The surface to cover here is the open face of a metallopeptidase domain, where the exposed edge of a β-strand runs beside the active-site helix and a set of loops. The target is the Peptidase M10 metallopeptidase domain-containing protein from Chloroflexota bacterium, and the binder is a 73-residue minibinder. No laboratory measurements went into this: the structures and the binding effects are all computational predictions.

Target sequence: MLLVAMATATFLPGPGRHTRDYAYSGCRWPSGQIPYTDDTGRYGRATAAAARRWSFSTPAVQLHAMAAAAWTVTTANLGPTQVYGLTHWTCDRGRFVSVISYYNTYYTDGFTFEQRVSLMTHEMGHGLGLSHGTAPERCPVPIMTPNFSDTWGRCHEAWPQAADIEGVVLLYGGAGG
Starting binder sequence: MMTDKEFIEFEKKLQEAAIEYSKEHGKSSQMSLHFKVDENPSPEEYLEILLMVFEDTEEKEKFIEVFDKVLKK

Modelled complex:
Amino acid sequence: MLLVAMATATFLPGPGRHTRDYAYSGCRWPSGQIPYTDDTGRYGRATAAAARRWSFSTPAVQLHAMAAAAWTVTTANLGPTQVYGLTHWTCDRGRFVSVISYYNTYYTDGFTFEQRVSLMTHEMGHGLGLSHGTAPERCPVPIMTPNFSDTWGRCHEAWPQAADIEGVVLLYGGAGG
Amino acid sequence: MMTDKEFIEFEKKLQEAAIEYSKEHGKSSQMSLHFKVDENPSPEEYLEILLMVFEDTEEKEKFIEVFDKVLKK
């Protein structure tokens, strides 16, 4: 507890660091008050729901829509790539310079609302600085599980789970969290 | 075809290499993570998808250099 939960957590965890069912990409925002730009058109309600699910899961982060933020959520038709969503970022000395999170509309145009929320809740975890961890065999699984067949197909996850929340709290929930 | 463990380890190595490249050259790093349907892509498929979303040629070339170093290991 003292080694991990104390305010000394000012160090940015490196990529692939696994302390449980979560991992870090090596980047984060400077604070847990995080704006994003919604450039998703008809996906806007799902995008807002995903942001609210992170914000409701822990006081360590609050995600809010804003024009011209460094984090953009958008759509693109990336074709039959076997990828439902993708988050791309630029990182400088452990801090995000920019983040873009995508729905792949090749697939997601056929999704239900809740499936779109599940996908973007996962992608927003990347936008917070989480990477992938190995899925447990039994449900629930972390929303940051790397494949949709486990998150939605097997477990119908659309909310951050305990491991996801722990990861975010350790990144953002320092002295003020 | 990578197992789930191999895929996560591949992603970890790639993220680490991008950060090391950034430090060596005094520049920012770029990276992406995929939410895949089920099966893990080959390394070549992974690269194809990443390059679709890169914003400029210089960043693509930097990333290809990083990617090649990871594959050689």

In the starting model, the binder's first strand (S28 to F35) paired with the target strand from Y84 to D92. F35 on the binder sat among the target's L119, H122, P146 and F148; H122 belongs to the zinc-binding motif typical of this enzyme family. Helix 1 of the binder leaned on the target loop S131 to T134, and helix 2 covered L78, T81 and V83. Each round below was tried on the best design so far, which I'll call the template.

Round one made two substitutions in the binder's strand 1, Q30N/H34Y. The pair ranked higher than the start and became the template. Q30 had hydrogen-bonded to the target's H88 and T90 and packed on both; the shorter N30 kept only the bond to T90. Y34 held the same contacts as H34, packing on V83 and L86 with a backbone hydrogen bond to H132. One possible reason for the gain is the larger aromatic ring of Y34 against that nonpolar pair, though the two changes were not separated.

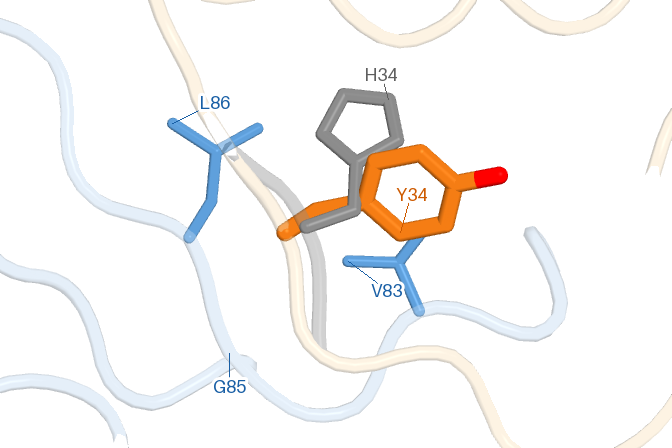
H34Y on the binder, with the old side chain in gray, the new one in orange and the target's V83, G85 and L86 in blue. These views use one predicted model apiece and draw its polar contacts as dashes; a bond that most other predictions lack is treated as absent in the text.

Round two combined K23E at the end of helix 1, D38S in a loop and V53F on helix 2. This was another predicted gain, and all three were carried forward. K23 had no steady partner, while E23 came lightly near the target's R93, an opposite charge. S38 gave up D38's hydrogen bond to S149 for light touches around N147 to D150. F53 swapped V53's contacts with L86, H88 and Y102 for L78, T81 and L86. The whole pose shifted too, so the contacts can't say which change mattered; a bigger nonpolar side chain at 53 is a plausible contributor.

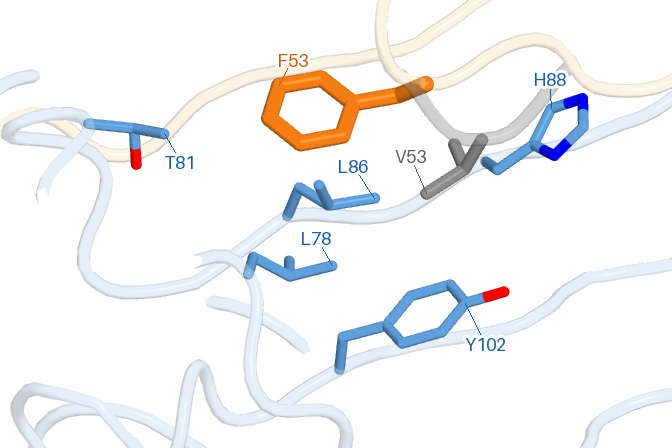
V53F on the binder, with the target's L78, T81, L86, H88 and Y102.

Round three tried D4F and E16I on helix 1 with F35L on strand 1. It ranked far lower, so the template stayed put. F4 kept D4's packing on the target's P146 but lost the hydrogen bond to N147, along with an unfavorable closeness to D150. I16 lost E16's contact with P15 and G16. L35 no longer packed on V83, though it gained a backbone pairing with P146. Contacts from I8 to G133 and T134 also went. Part of the large predicted loss may come from replacing an aromatic ring at 35 with a smaller side chain, but three changes came together.

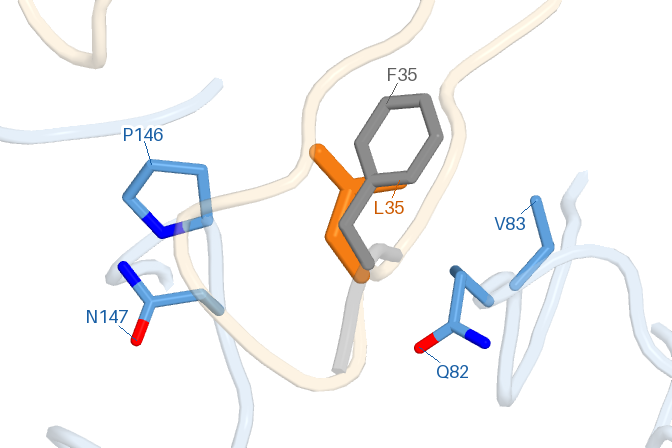
F35L on the binder, with the target's Q82, V83, P146 and N147.

Round four brought K12R on helix 1, S28V and M31I on strand 1, and N40F in the loop after it. The set ranked higher and became the new template. R12 lost K12's packing on the target's G16 and H18, touching only R20. V28 kept the backbone pairing with C91, and I31 kept M31's packing on L86 and H88. The clearest new contact was F40 on P146 and N147, where N40 had touched nothing steadily. D4 meanwhile moved away from P146, N147 and D150. The added nonpolar contact from F40 probably helped, though no single change can claim the gain.

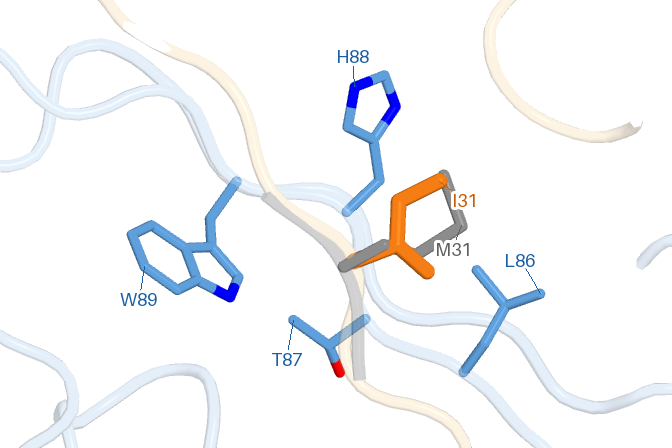
M31I on the binder, with the target's L86, T87, H88 and W89.

Round five paired I8V on helix 1 with V37G in the loop after strand 1. Predicted binding was about the same, and the template was kept. I8 had packed on the target's G133, T134 and P146; V8 held the first two and exchanged P146 for H132. Residue 37 brushed N147 and S149 either way. Valine is only slightly smaller than isoleucine and just as nonpolar, which probably explains the small effect at 8.

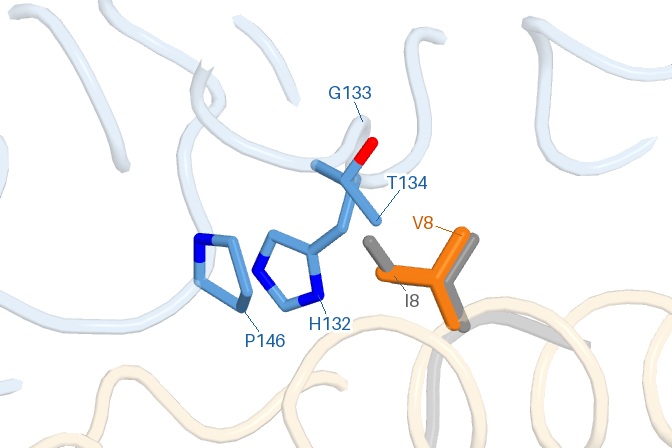
I8V on the binder, with the target's H132, G133, T134 and P146.

Round six put D4E and I19L, both on helix 1, into the template. They were predicted to be harmless, with no advantage to carry forward. E4 reached further than D4, hydrogen-bonding to the backbone of the target's A135 and packing on P146, but its negative charge came close to D150. L19 moved from G26 to P15. K5 lost its contact with T134, and K36 a backbone hydrogen bond to S149. The new bond and the like-charge closeness may roughly have cancelled.

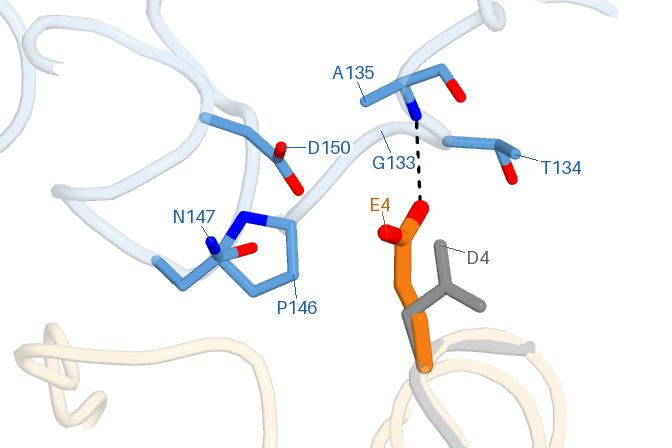
D4E on the binder, with the target's G133, T134, A135, P146, N147 and D150.

Round seven kept D4E in the mix and added Q15D, also on helix 1, and V37G. The result ranked level with the template, which stayed. D15 still packed on the target's S25 but lost Q15's hydrogen bond to S131, as might be expected of a shorter side chain. E4 made the same contacts as in round six, and G37 again changed nothing. K36 gained a backbone pairing with F148, while K5, I8 and K27 each lost a contact.

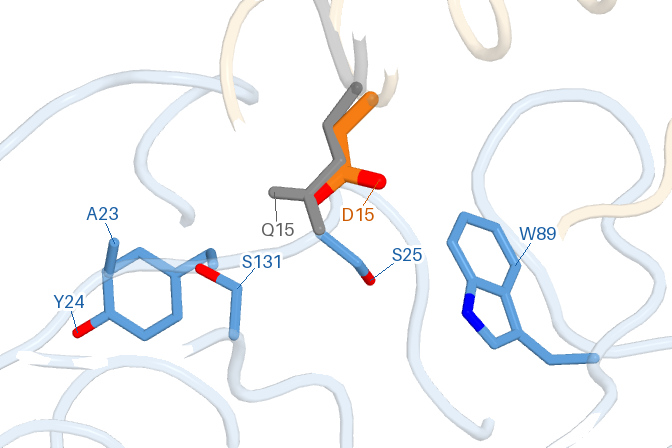
Q15D on the binder, with the target's A23, Y24, S25, W89 and S131.

Round eight tested I19M on helix 1 with S38D in the loop. There was no clear predicted change, so neither was kept. M19 packed on the target's W89 and C91 as well as G26, where I19 had touched only G26. D38 packed on N147 but sat near D150. That like-charge closeness may have offset what the longer M19 added.

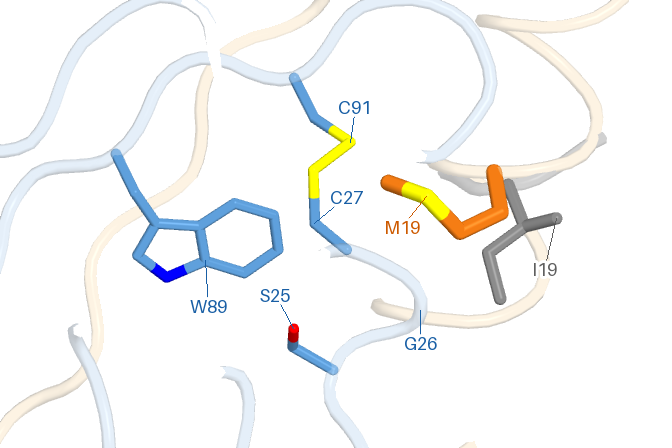
I19M on the binder, with the target's S25, G26, C27, W89 and C91.

Round nine changed F40A in the loop and F53L on helix 2. Together they were predicted to be very harmful, and the template held. A40 lost all steady contact with the target's P146 and N147, while L53 kept F53's packing on L78 and L86. D4 swung back toward P146, N147 and D150, and K5 and I8 let go of T134. Alanine is probably too small to replace the ring at 40, though the contacts don't show how much L53 cost.

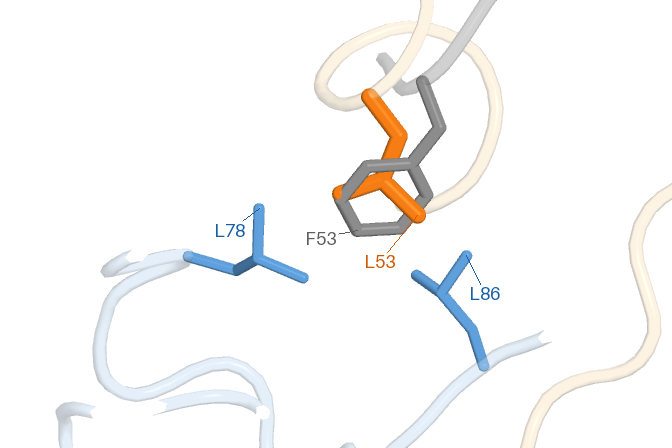
F53L on the binder, with the target's L78 and L86.

Round ten joined Q15E on helix 1, K36I after strand 1 and E59Y on helix 3. The trio ranked lower and was dropped. E15 kept Q15's contacts with the target's S25 and S131. I36 kept its backbone pairing and even added contacts with Y107 and F148. Y59, however, packed on T90 in place of E59's hydrogen bond to H88. Losing that polar contact is one likely reason for the predicted loss, but it can't be singled out.

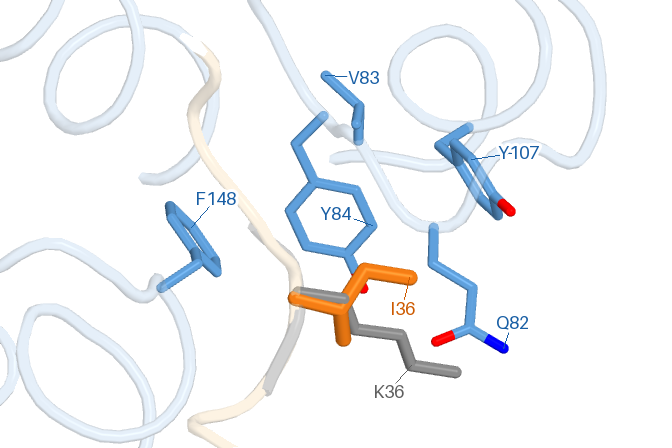
K36I on the binder, with the target's Q82, V83, Y84, Y107 and F148.

Round eleven introduced F7W on helix 1, V28I on strand 1 and E59K on helix 3. This was a predicted loss, and the template stayed. W7 only grazed the target's H132 and P146, where F7 had packed on P146. I28 kept the backbone pairing with C91. K59 lost the hydrogen bond to H88 and lightly touched T90. As with Y59, the missing polar contact may have counted, this time with a reversed charge as well.

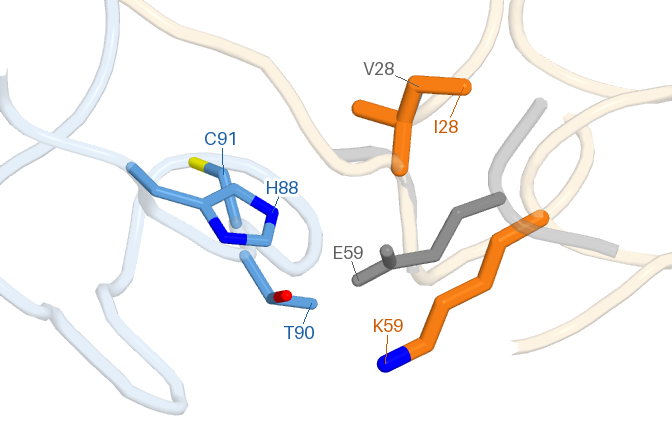
V28I and E59K on the binder, with the target's H88, T90 and C91.

Round twelve took four substitutions: N30H and I31L on strand 1, S38P in the loop and F53L on helix 2. As a set they were predicted to be harmful. H30 held N30's backbone pairing and packing with the target's W89, and P38 packed on N147. L31 kept H88 but lost L86, while L53 again held L78 and L86. F54 also lost its contact with H88. Less nonpolar contact around L86 and H88 may be part of the reason.

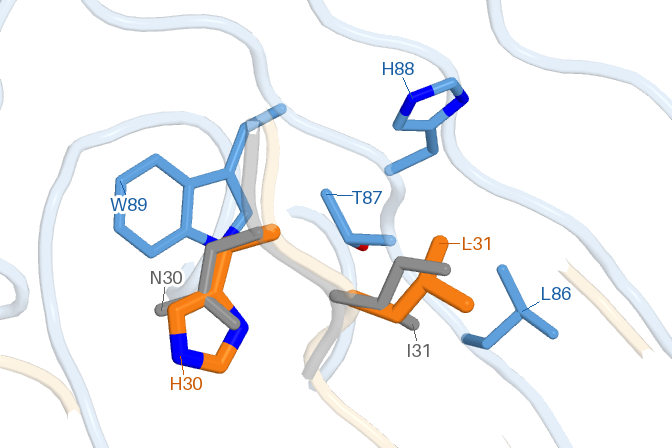
I31L and N30H on the binder, with the target's L86, T87, H88 and W89.

Round thirteen paired D4N on helix 1 with Y34L on strand 1. It ranked about even with the template, which was retained. By now Y34 occupied the site F35 had filled in the starting model, packing on the target's G85, L119, H122, P146, N147 and F148. L34 kept all of those and added Y84, but lost the hydrogen bond to T151. N4 made only light contacts. Leucine is probably large and nonpolar enough to fill this site without the hydroxyl.

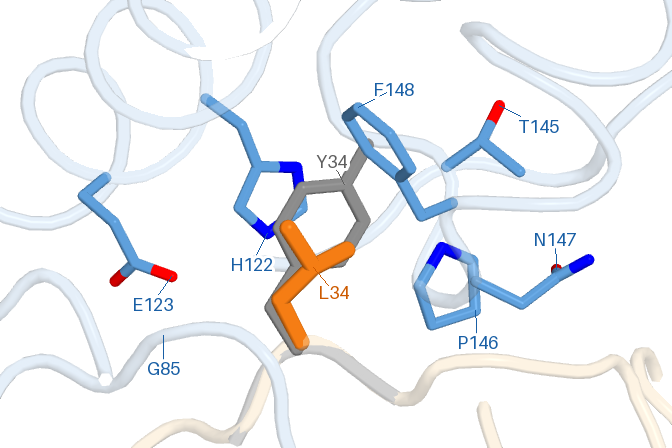
Y34L on the binder, with the target's G85, H122, E123, T145, P146, N147 and F148.

Round fourteen gathered D4E, I8V and Q15D, all on helix 1. The combination was predicted to be harmless, and the template did not change. E4 bonded to the target's N147 and the A135 backbone, yet again sat near D150. V8 packed on H132, G133 and T134, and D15 lost the bond to S131. These are modest changes in size or length, which probably explains why the sum stayed flat.

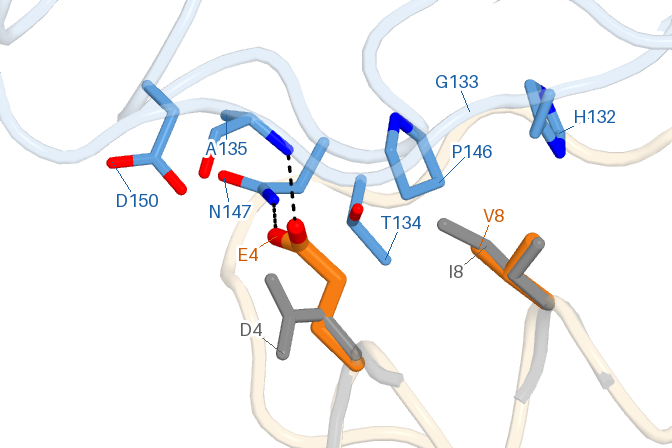
I8V and D4E on the binder, with the target's H132, G133, T134, A135, P146, N147 and D150.

Round fifteen tried K5N and E11Y on helix 1 with S29N on strand 1. The predicted ranking barely moved, and the template was kept. N5 lost K5's contact with the target's T134. Y11 gave up E11's hydrogen bond to H132 but packed on S131 and H132. N29 bonded to H88 as well as T90. The ring of Y11 may have made up for the lost bond, even as I8 moved from G133 and T134 to H132.

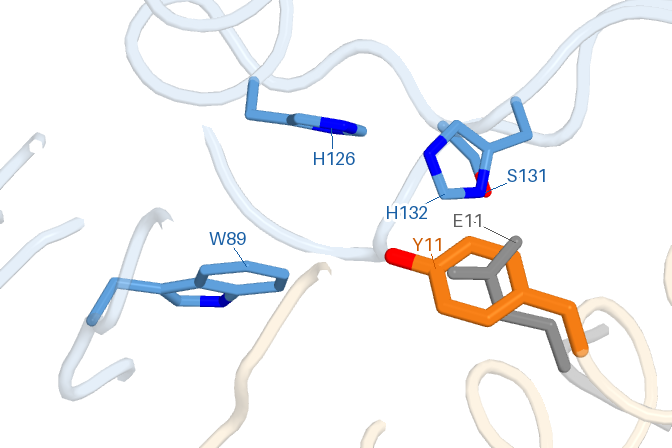
E11Y on the binder, with the target's W89, H126, S131 and H132.

Round sixteen combined D4S and E11M on helix 1 with I31T on strand 1. It ranked lower, and the template stood. S4 only skimmed the target's P146, and M11 lost the hydrogen bond to H132 and most of its packing there. T31 still packed on L86 and H88 and even added a hydrogen bond to H88. Threonine is smaller and more polar than isoleucine, which may suit this nonpolar contact less well, but the effects can't be separated.

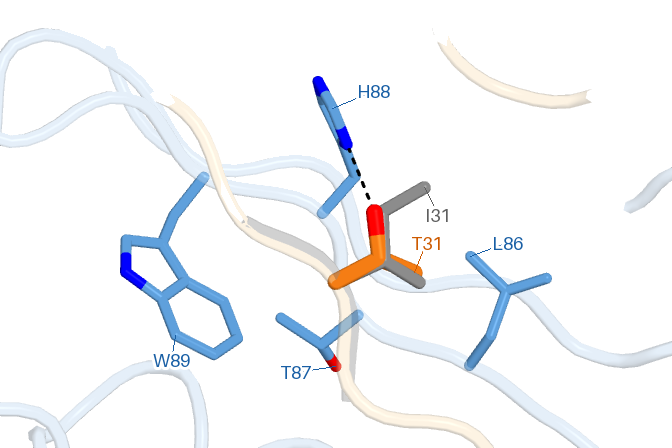
I31T on the binder, with the target's L86, T87, H88 and W89.

The best design overall was therefore the one from round four, which ranked far higher than the start by prediction.

Final binder sequence: MMTDKEFIEFERKLQEAAIEYSEEHGKVSNISLYFKVSEFPSPEEYLEILLMFFEDTEEKEKFIEVFDKVLKK

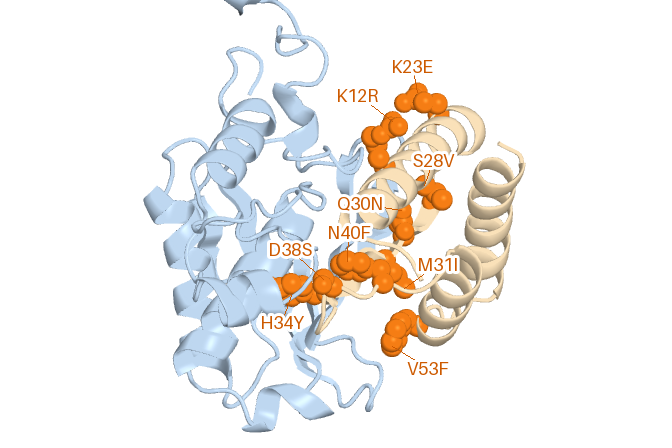
The whole final complex, with the target in pale blue, the binder in pale orange and the side chains that differ from the start as orange spheres.

So what does this target want? The predictions favor a binder strand paired along Y84 to C91, with nonpolar side chains facing outward from it. At 31, isoleucine did best; leucine and threonine both appeared in losing sets. Position 34 needs something large and nonpolar for the site around L119, H122 and F148, and tyrosine and leucine both served. Aromatic residues look favored at 35, at 40 against P146 and N147, and at 53 against L78 and L86, since smaller replacements there always came with losses, though never alone. At 59, glutamate is the safer choice for its bond to H88, as tyrosine and lysine both sat in losing sets.

Helix 1 seems more forgiving. Valine serves at 8, leucine or methionine at 19, and aspartate at 15. Position 4 tolerates glutamate or asparagine, although extra negative charge near D150 brought no predicted gain. The things to avoid are shrinking the aromatic contacts, giving up the polar contact with H88, and assuming that a new contact means better predicted binding: several rounds added contacts and still ranked level or lower.